Target, WXG100 family type VII secretion target: MPQAIGDPDELERFAQSLRHFIDTLNESVNGLNHSFAALGDTWQDAKRARFEEEYAALLQQLRMFESSASDQIPYLLTLAARLRDYLQS

Starting minibinder: NKSIVVRELISILRLTKNFEKEFIKFREEAEEEEEEEEEEEEAEEEAEEVYRILERLIFILLS

Backbone model:
Amino acid sequence: MPQAIGDPDELERFAQSLRHFIDTLNESVNGLNHSFAALGDTWQDAKRARFEEEYAALLQQLRMFESSASDQIPYLLTLAARLRDYLQS
Amino acid sequence: NKSIVVRELISILRLTKNFEKEFIKFREEAEEEEEEEEEEEEAEEEAEEVYRILERLIFILLS
């Protein structure tokens, strides 16, 4: 694959791929939250309590993972803009 | 229904694995710097924690 760092269009493409991942992850988590809420009507034992603890940990870790990916987007877009500006000078 | 939740957990697991592969591949194709290596190692550790939690959740539902 070609190097993306020297190509403003490739930097923007990767930033858009990161955005798509974040959006897809959020949609999947929303679906999971809905399905888990429905499960609560039919599942109320000690295993449910343990599941809830791990579920909260999952959501926290996914928020951190999303934040890490999201932080790269403005950096990539700024780099693409600077490189594009340099190439036009 | 537990089976729906299991399928959704597996879907999230696959999504995060695919993203990790793409992120690492992108960083490896860039010029290597010490800061980039540290960011890759930290991202791998974050993804690994997500994988462990997802696997525990699936185990609880299937047991």
């Amino acid at each position: 694959m070609p190097q993306a760092i020297g190509d403003p269009d490739e930097l923007e493409r990767f930033a858009q791929s990161l955005r798509h991942f974040i959006d897809t992850l959020n949609e999947s988590v929303n679906g999971l939250n809905h399905s888990f809420a429905a499960l609560g009507d039919t599942w109320q034992d000690a295993k449910r309590a343990r599941f809830e603890e791990e579920y909260a940990a999952l959501l926290q870790q996914l928020r951190m993972f999303e934040s890490s990916a999201s932080d790269q987007i403005p950096y990539l877009l700024t780099l693409a803009a600077r490189l594009r500006d340099y190439l036009q000078s | 229904n537990k089976s729906i939740v299991v399928r959704e957990l597996i879907s999230i697991l696959r999504l995060t694995k695919n993203f990790e592969k793409e992120f690492i591949k992108f960083r490896e194709e860039a010029e290597e710097e010490e800061e980039e290596e540290e960011e890759e190692e930290e991202a791998e550790e974050e993804a690994e924690e997500v994988y462990r939690i997802l696997e525990r959740l699936i185990f609880i539902l299937l047991s």

All structures and binding effects described here came from computation, and none was measured.

## Step 1: E49Y

Binder Glu49, in helix 2, lay against target Gln61. The E49Y substitution was predicted to be neutral with respect to affinity. Tyr49 met the same glutamine, so the ring apparently added little, and binder Glu46 lost its hydrogen bond to target Ser68. The starting design remained the parent sequence, meaning the best design so far.

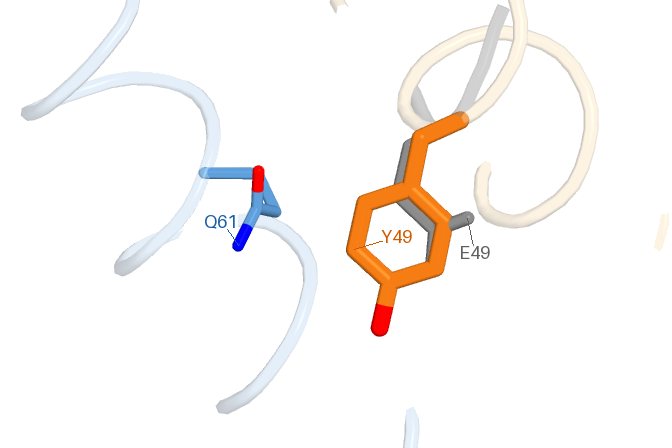
E49Y beside target Gln61, with the old side chain in gray, the new one in orange and the target residue in blue. Each close-up shows one of several predicted models, with close polar atoms joined by dashes; only those that persist from model to model count as bonds in the text.

## Step 2: V5M

Binder Val5, in helix 1, contacted target Ser35. In terms of predicted binding, V5M was neither a gain nor a loss, and it was not kept. Met5 additionally reached target Leu32, Phe36 and Phe51. The contacts did not explain why this wider hydrophobic reach brought no benefit.

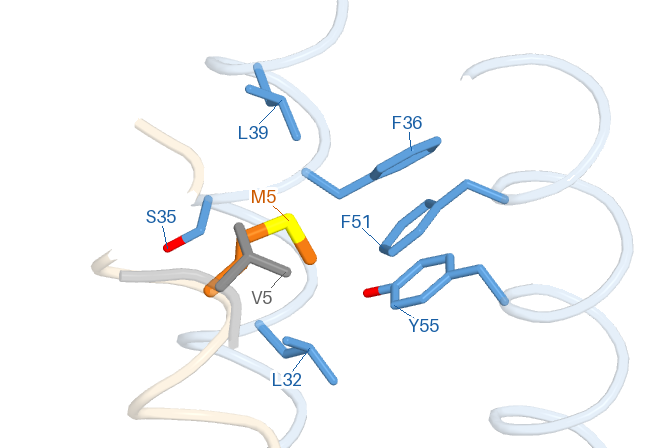
V5M among target Leu32, Ser35, Phe36, Leu39, Phe51 and Tyr55.

## Step 3: R56K

Binder Arg56, in helix 2, rested against target Glu54 and formed a salt bridge with it. The R56K variant was modelled to bind as tightly as the parent sequence and was set aside. Lys56 preserved the bridge, suggesting that either positive side chain could serve.

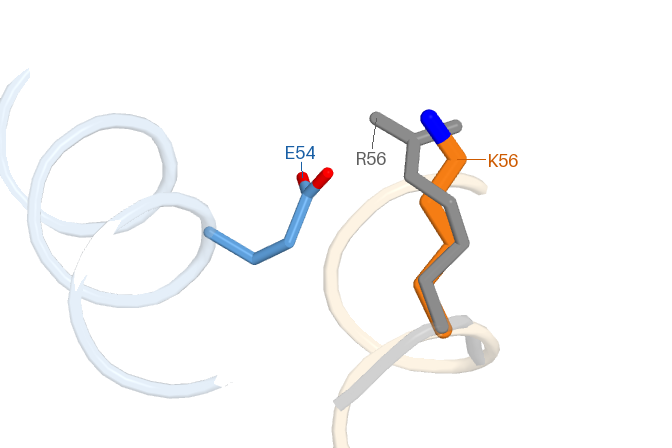
R56K next to target Glu54.

## Step 4: L57M

Binder Leu57, in helix 2, sat among target Phe51, Glu54, Tyr55 and Leu58. For L57M, the computed binding call was an improvement, and the substitution entered the parent sequence. Met57 had the same neighbours, so its flexible, unbranched chain may simply have fitted this largely hydrophobic site better. Elsewhere, binder Ile53 reached target Glu54, and binder Glu22 formed a salt bridge with target Arg13.

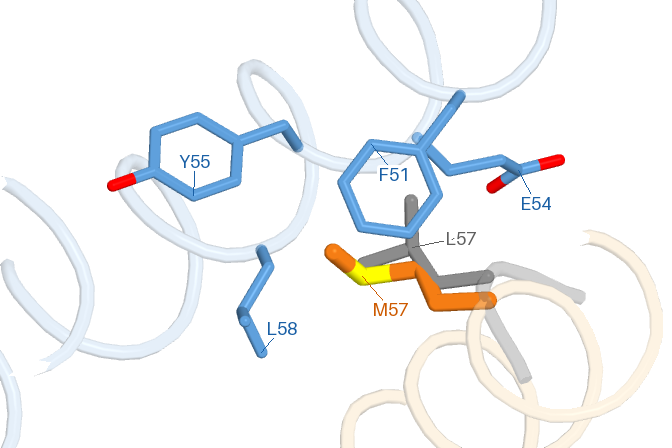
L57M with target Phe51, Glu54, Tyr55 and Leu58.

## Step 5: L15S

Binder Leu15, in helix 1, covered target Phe21, Thr24 and Leu25. L15S was flagged as a predicted affinity loss and was dropped. Ser15 only grazed target Phe21 and Thr24, and the salt bridge to target Arg13 disappeared. Serine was probably too small and polar to shield this mostly nonpolar patch.

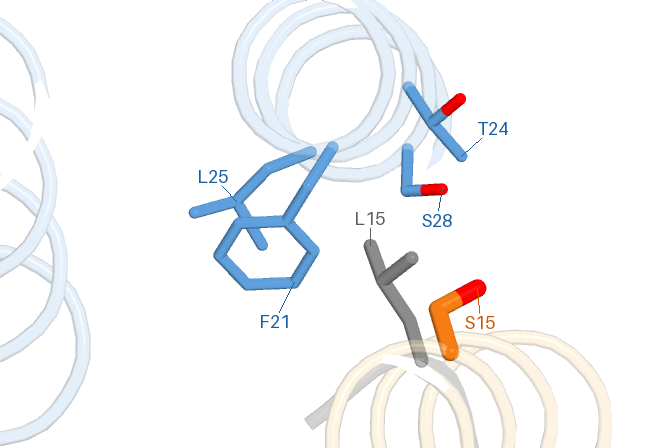
L15S facing target Phe21, Thr24, Leu25 and Ser28.

## Step 6: E8Q

Binder Glu8, in helix 1, touched target Leu32 and hydrogen-bonded to target Ser35. The E8Q substitution left predicted affinity about the same and was not adopted. Gln8 kept both interactions and added a hydrogen bond to the backbone of target Gly31. Any benefit may have been offset by lost contacts with target Leu62 and Arg13.

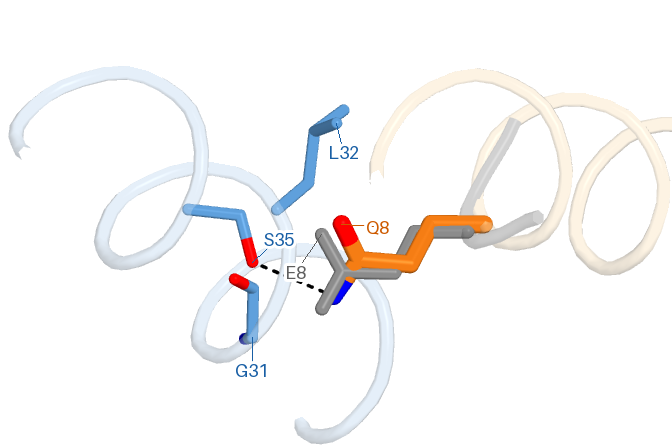
E8Q near target Gly31, Leu32 and Ser35.

## Step 7: E8Q and E29A

E8Q was paired with E29A, at the far end of binder helix 1, where Glu29 skimmed target Gln3 and Ala4. In modelled binding, the pair was neither ahead of nor behind the parent sequence, which was retained. Gln8 again bonded to target Gly31, and Ala29 met target Pro2. These small additions seemed to count for little.

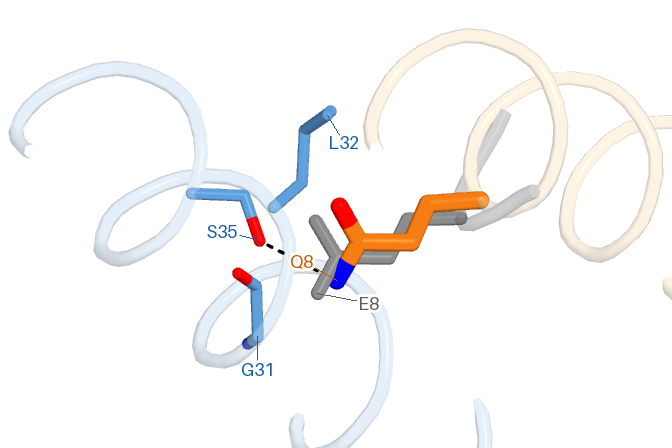
E8Q with target Gly31, Leu32 and Ser35.

## Step 8: E8Q, L9V and F19V

E8Q was combined with L9V and F19V, also in binder helix 1. Leu9 had contacted target Leu32 and Phe51, and Phe19 had contacted target Leu18 and Phe21. The variant was predicted to bind less tightly than the parent sequence and was discarded.

Val9 no longer reached target Phe51, and Val19 exchanged target Leu18 for Phe65, from which binder Thr16 and Glu46 disengaged. Since E8Q alone had been neutral, the shortened hydrophobic side chains were the likelier cause, although their effects could not be separated.

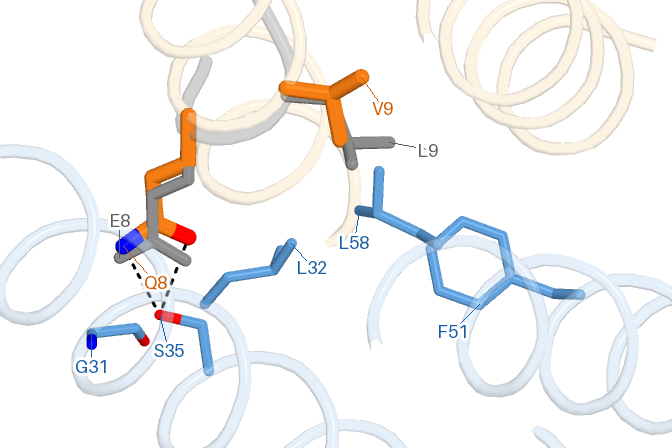
E8Q and L9V with target Gly31, Leu32, Ser35, Phe51 and Leu58.

## Step 9: A30V and E46P

Ala30, in the binder loop, touched target Ile5, and Glu46, in binder helix 2, touched target Phe65. With A30V and E46P, computed binding was essentially unchanged, and neither was kept. Val30 and Pro46 retained those partners. Proline usually disrupts a helix, and the contacts did not explain why it was tolerated here.

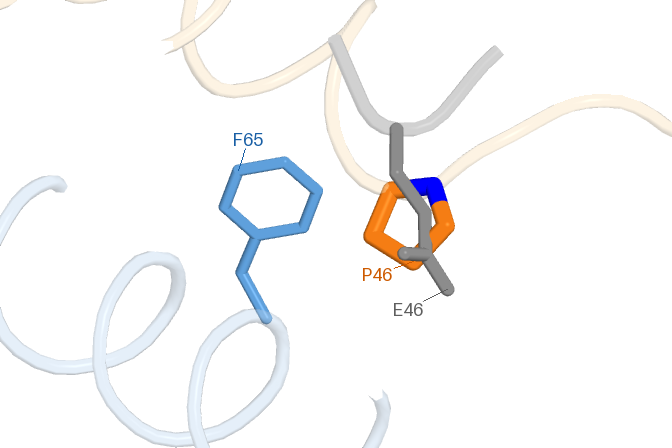
E46P beside target Phe65.

## Step 10: F26A and I53P

Binder Phe26, in helix 1, lay against target Ala4, Leu11 and Phe14. Binder Ile53, in helix 2, spanned target Glu54, Ala57, Leu58 and Gln61. Together, F26A and I53P registered as a loss in predicted affinity and were rejected.

Ala26 kept only target Phe14 and Pro53 only target Leu58, while binder Phe23 also parted from Phe14. Reduced hydrophobic burial, helix strain from proline, or both could have been responsible.

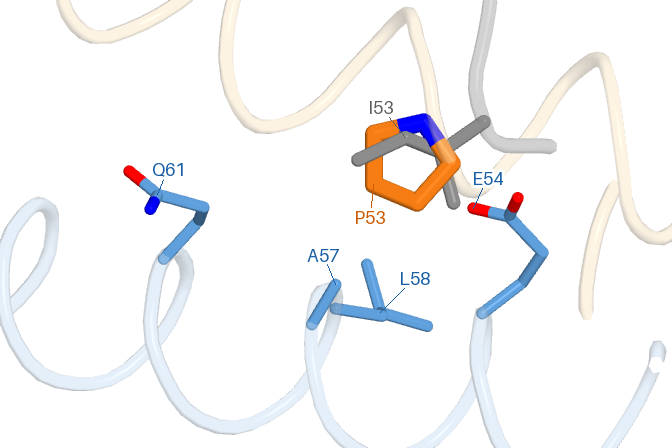
I53P with target Glu54, Ala57, Leu58 and Gln61.

## Step 11: E22D and E31G

Binder Glu22, in helix 1, formed the salt bridge with target Arg13, and binder Glu31, in the loop, contacted target Gln3. The E22D and E31G substitutions together enhanced predicted affinity, and both were carried forward.

Asp22 merely brushed target Phe14 and Ser17, and Gly31 had no persistent partner, so the contacts did not explain the gain. Glycine may have let the loop settle more comfortably, but neither substitution was tested alone.

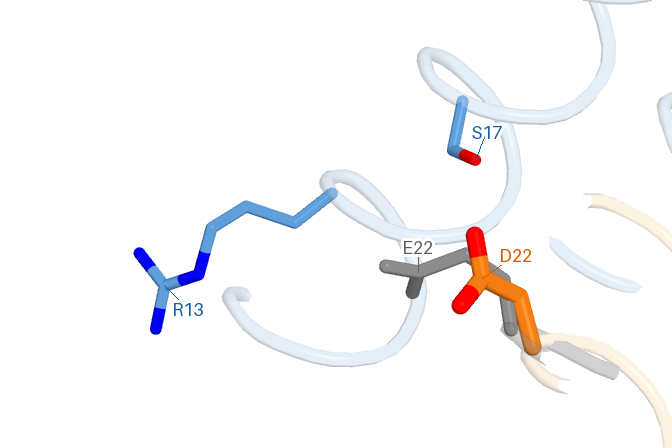
E22D near target Arg13 and Ser17.

## Step 12: T16M, E36Q and A43V

Binder Thr16, in helix 1, touched target Phe65, whereas Glu36 and Ala43, in binder helix 2, made no lasting contact with the target. In terms of predicted binding, T16M, E36Q and A43V together were a large improvement, and all three joined the parent sequence.

Met16 reached target Phe21, Leu25 and Phe65, and Val43 settled against target Phe65, Ser68 and Ala69. Gln36 hydrogen-bonded to target Gln72 and leaned on target Tyr75. Other binder residues gained contacts with target Val29, Met64 and Phe65, although binder Leu15 left target Leu25 and binder Ile60 left target Trp43. Fuller enclosure of Phe65 by both helices, along with the new polar contact, plausibly accounted for the gain, but no single substitution could be credited.

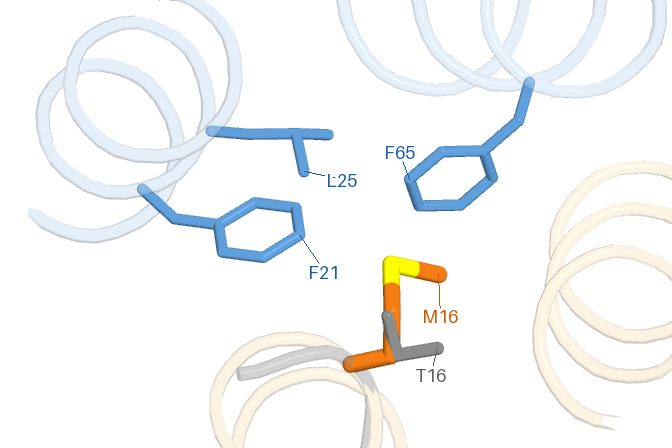
T16M among target Phe21, Leu25 and Phe65.

## Step 13: K2R

Binder Lys2, at the start of helix 1, lay along target Leu39 and Trp43. The K2R variant was expected to bind as tightly as the parent sequence and was not retained. Arg2 contacted the same residues, probably because both side chains offer a similar aliphatic stem.

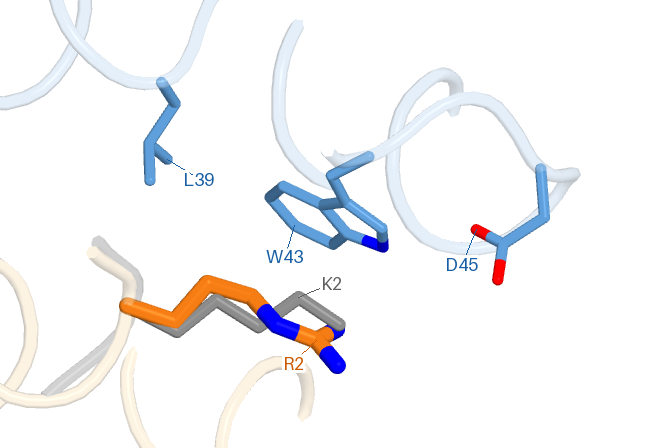
K2R with target Leu39, Trp43 and Asp45.

## Step 14: E8Q

E8Q recurred in the updated parent sequence, where Glu8 of helix 1 still engaged target Leu32 and Ser35. The computed binding call was again unchanged, and glutamate stayed. Gln8 bonded to the backbone of target Gly31, this time without losses elsewhere. The extra bond therefore seemed worth little in itself, perhaps because it only replaced one made with water.

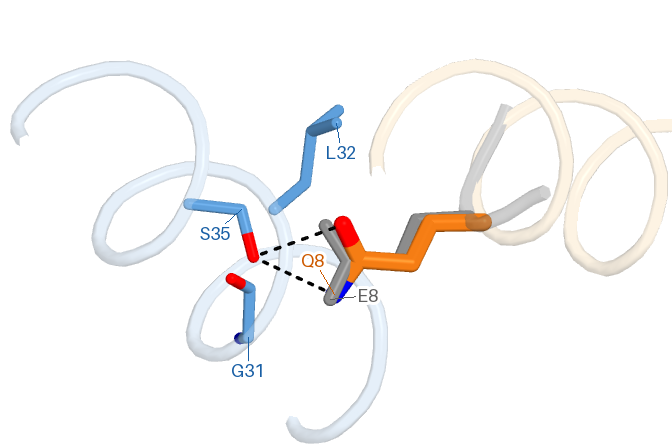
E8Q alongside target Gly31, Leu32 and Ser35.

## Step 15: E29A

Binder Glu29, at the end of helix 1, made only glancing contact with target Ala4. E29A was flagged as having no clear effect on predicted affinity and was left out. Ala29 rested on target Ile5, but this peripheral position appeared indifferent to the exchange.

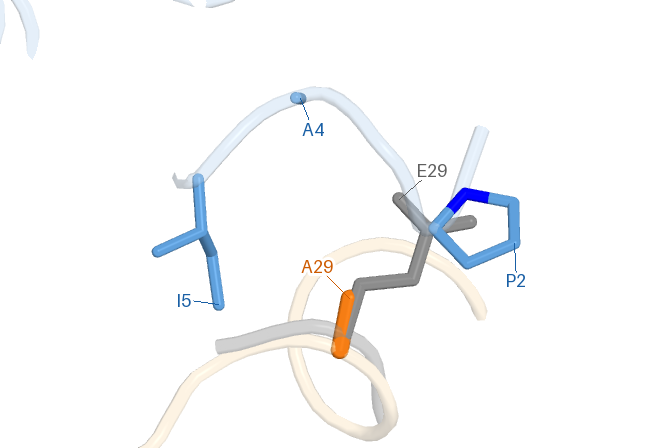
E29A near target Pro2, Ala4 and Ile5.

## Step 16: N18D

Binder Asn18, in helix 1, had no consistent target partner. The N18D substitution was computed to be neutral for affinity and was not kept. Asp18 was equally unengaged, which presumably left the added charge with little influence.

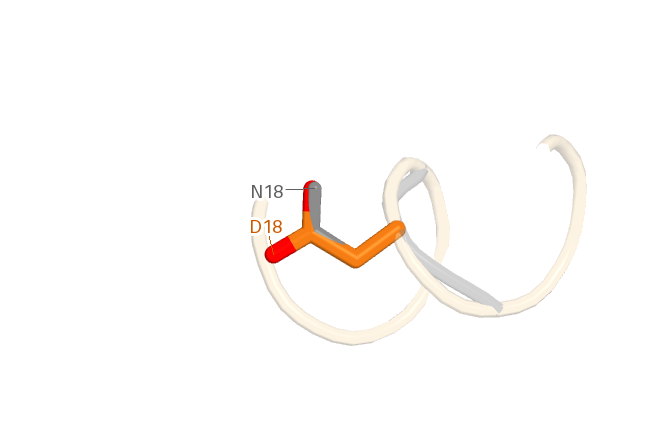
N18D, with no target residue close enough to be drawn.

## Step 17: E32A

Glu32, in the binder loop, lay against target Tyr75 and hydrogen-bonded to it. For modelled binding, E32A was neither a gain nor a loss, so the parent sequence stood. Ala32 gave up both interactions, and binder Leu15 slipped from target Phe21. The loop hydrogen bond was apparently dispensable, possibly because it was exposed to solvent.

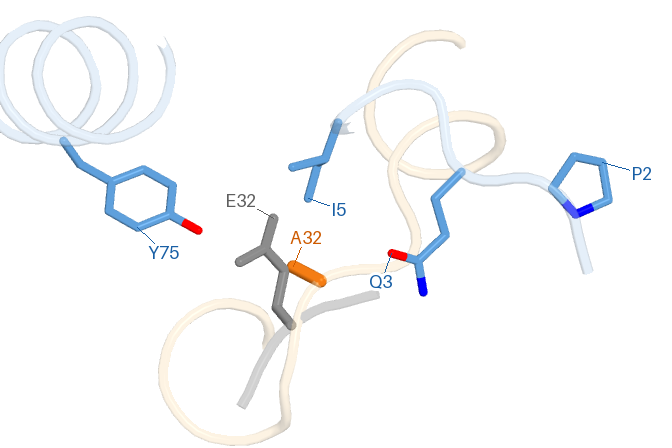
E32A with target Pro2, Gln3, Ile5 and Tyr75.

## Step 18: K2R, F26L and V50I

In binder helix 1, Lys2 contacted target Leu39 and Trp43, and Phe26 contacted target Phe14 and Leu76. Binder Val50, in helix 2, met target Gln61 and Leu62. The variant carrying K2R, F26L and V50I was predicted to bind less tightly than the parent sequence and was dropped.

Arg2 kept its partners, Leu26 lost target Leu76, and Ile50 added target Phe65. Among other shifts, binder Met16 left target Leu25, and the hydrogen bond to target Gln72 passed from binder Gln36 to Glu39. As K2R alone had been neutral, the likely causes were the missing ring at position 26, crowding by Ile50, or both.

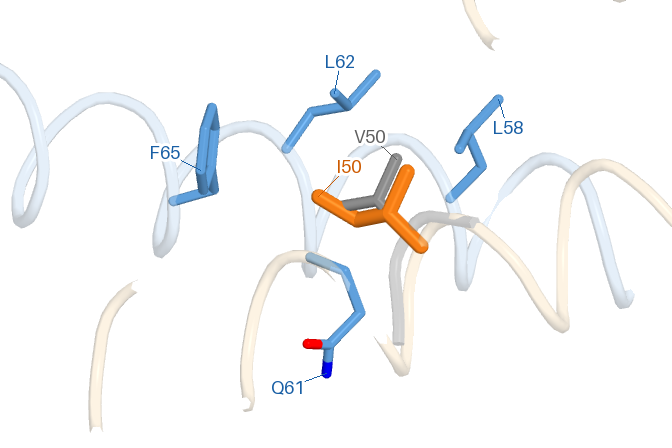
V50I among target Leu58, Gln61, Leu62 and Phe65.

## Step 19: E40Q and E42R

In binder helix 2, Glu40 just reached target Gln72 and Glu42 just reached target Ser68. For E40Q with E42R, predicted binding was about level with the parent sequence, and neither was adopted. Gln40 hydrogen-bonded to target Gln72, while Arg42 remained marginal. Charge along this edge seemed to matter little.

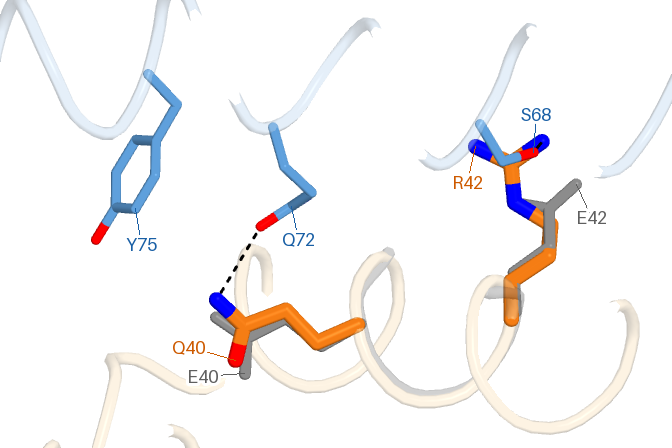
E40Q and E42R with target Ser68, Gln72 and Tyr75.

## The final design and what the predictions favored

The best design was the one from step 12, carrying T16M, E22D, E31G, E36Q, A43V and L57M. It was predicted to bind far better than the starting design, and its interface was modelled with confidence.

Final sequence: NKSIVVRELISILRLMKNFEKDFIKFREEAGEEEEQEEEEEEVEEEAEEVYRILERMIFILLS

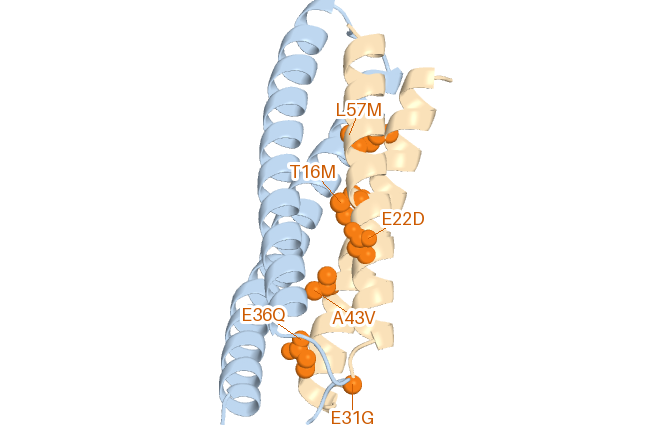
The whole final complex, with the target in pale blue, the binder in pale orange and the side chains that differ from the start as orange spheres.

The predictions favored a long hydrophobic face built from both binder helices. At its centre, binder Met16, Phe19, Val43 and Ala47 surrounded target Phe65, while binder Leu15, Met16 and Phe19 covered target Phe21. Toward one end, the aromatic binder residues Phe23 and Phe26 met target Phe14. Toward the other, binder Leu9 and Ile12 covered target Leu32, and binder Ile53, Met57, Ile60 and Leu61 lined the surface around target Phe51 and Leu58. Methionine was preferred to leucine at position 57, the only gain traced to a single substitution.

Around this core, either arginine or lysine at binder position 56 suited target Glu54. Binder Gln36, which bonded to target Gln72, was favored as part of a combination, as were Asp22 and Gly31. Further hydrogen bonds and charge changes at the rim brought no predicted benefit. The main thing to avoid was shrinking the large hydrophobic side chains: every variant with weaker predicted binding did so, at binder position 15 alone or in combinations involving positions 9, 19, 26 and 53.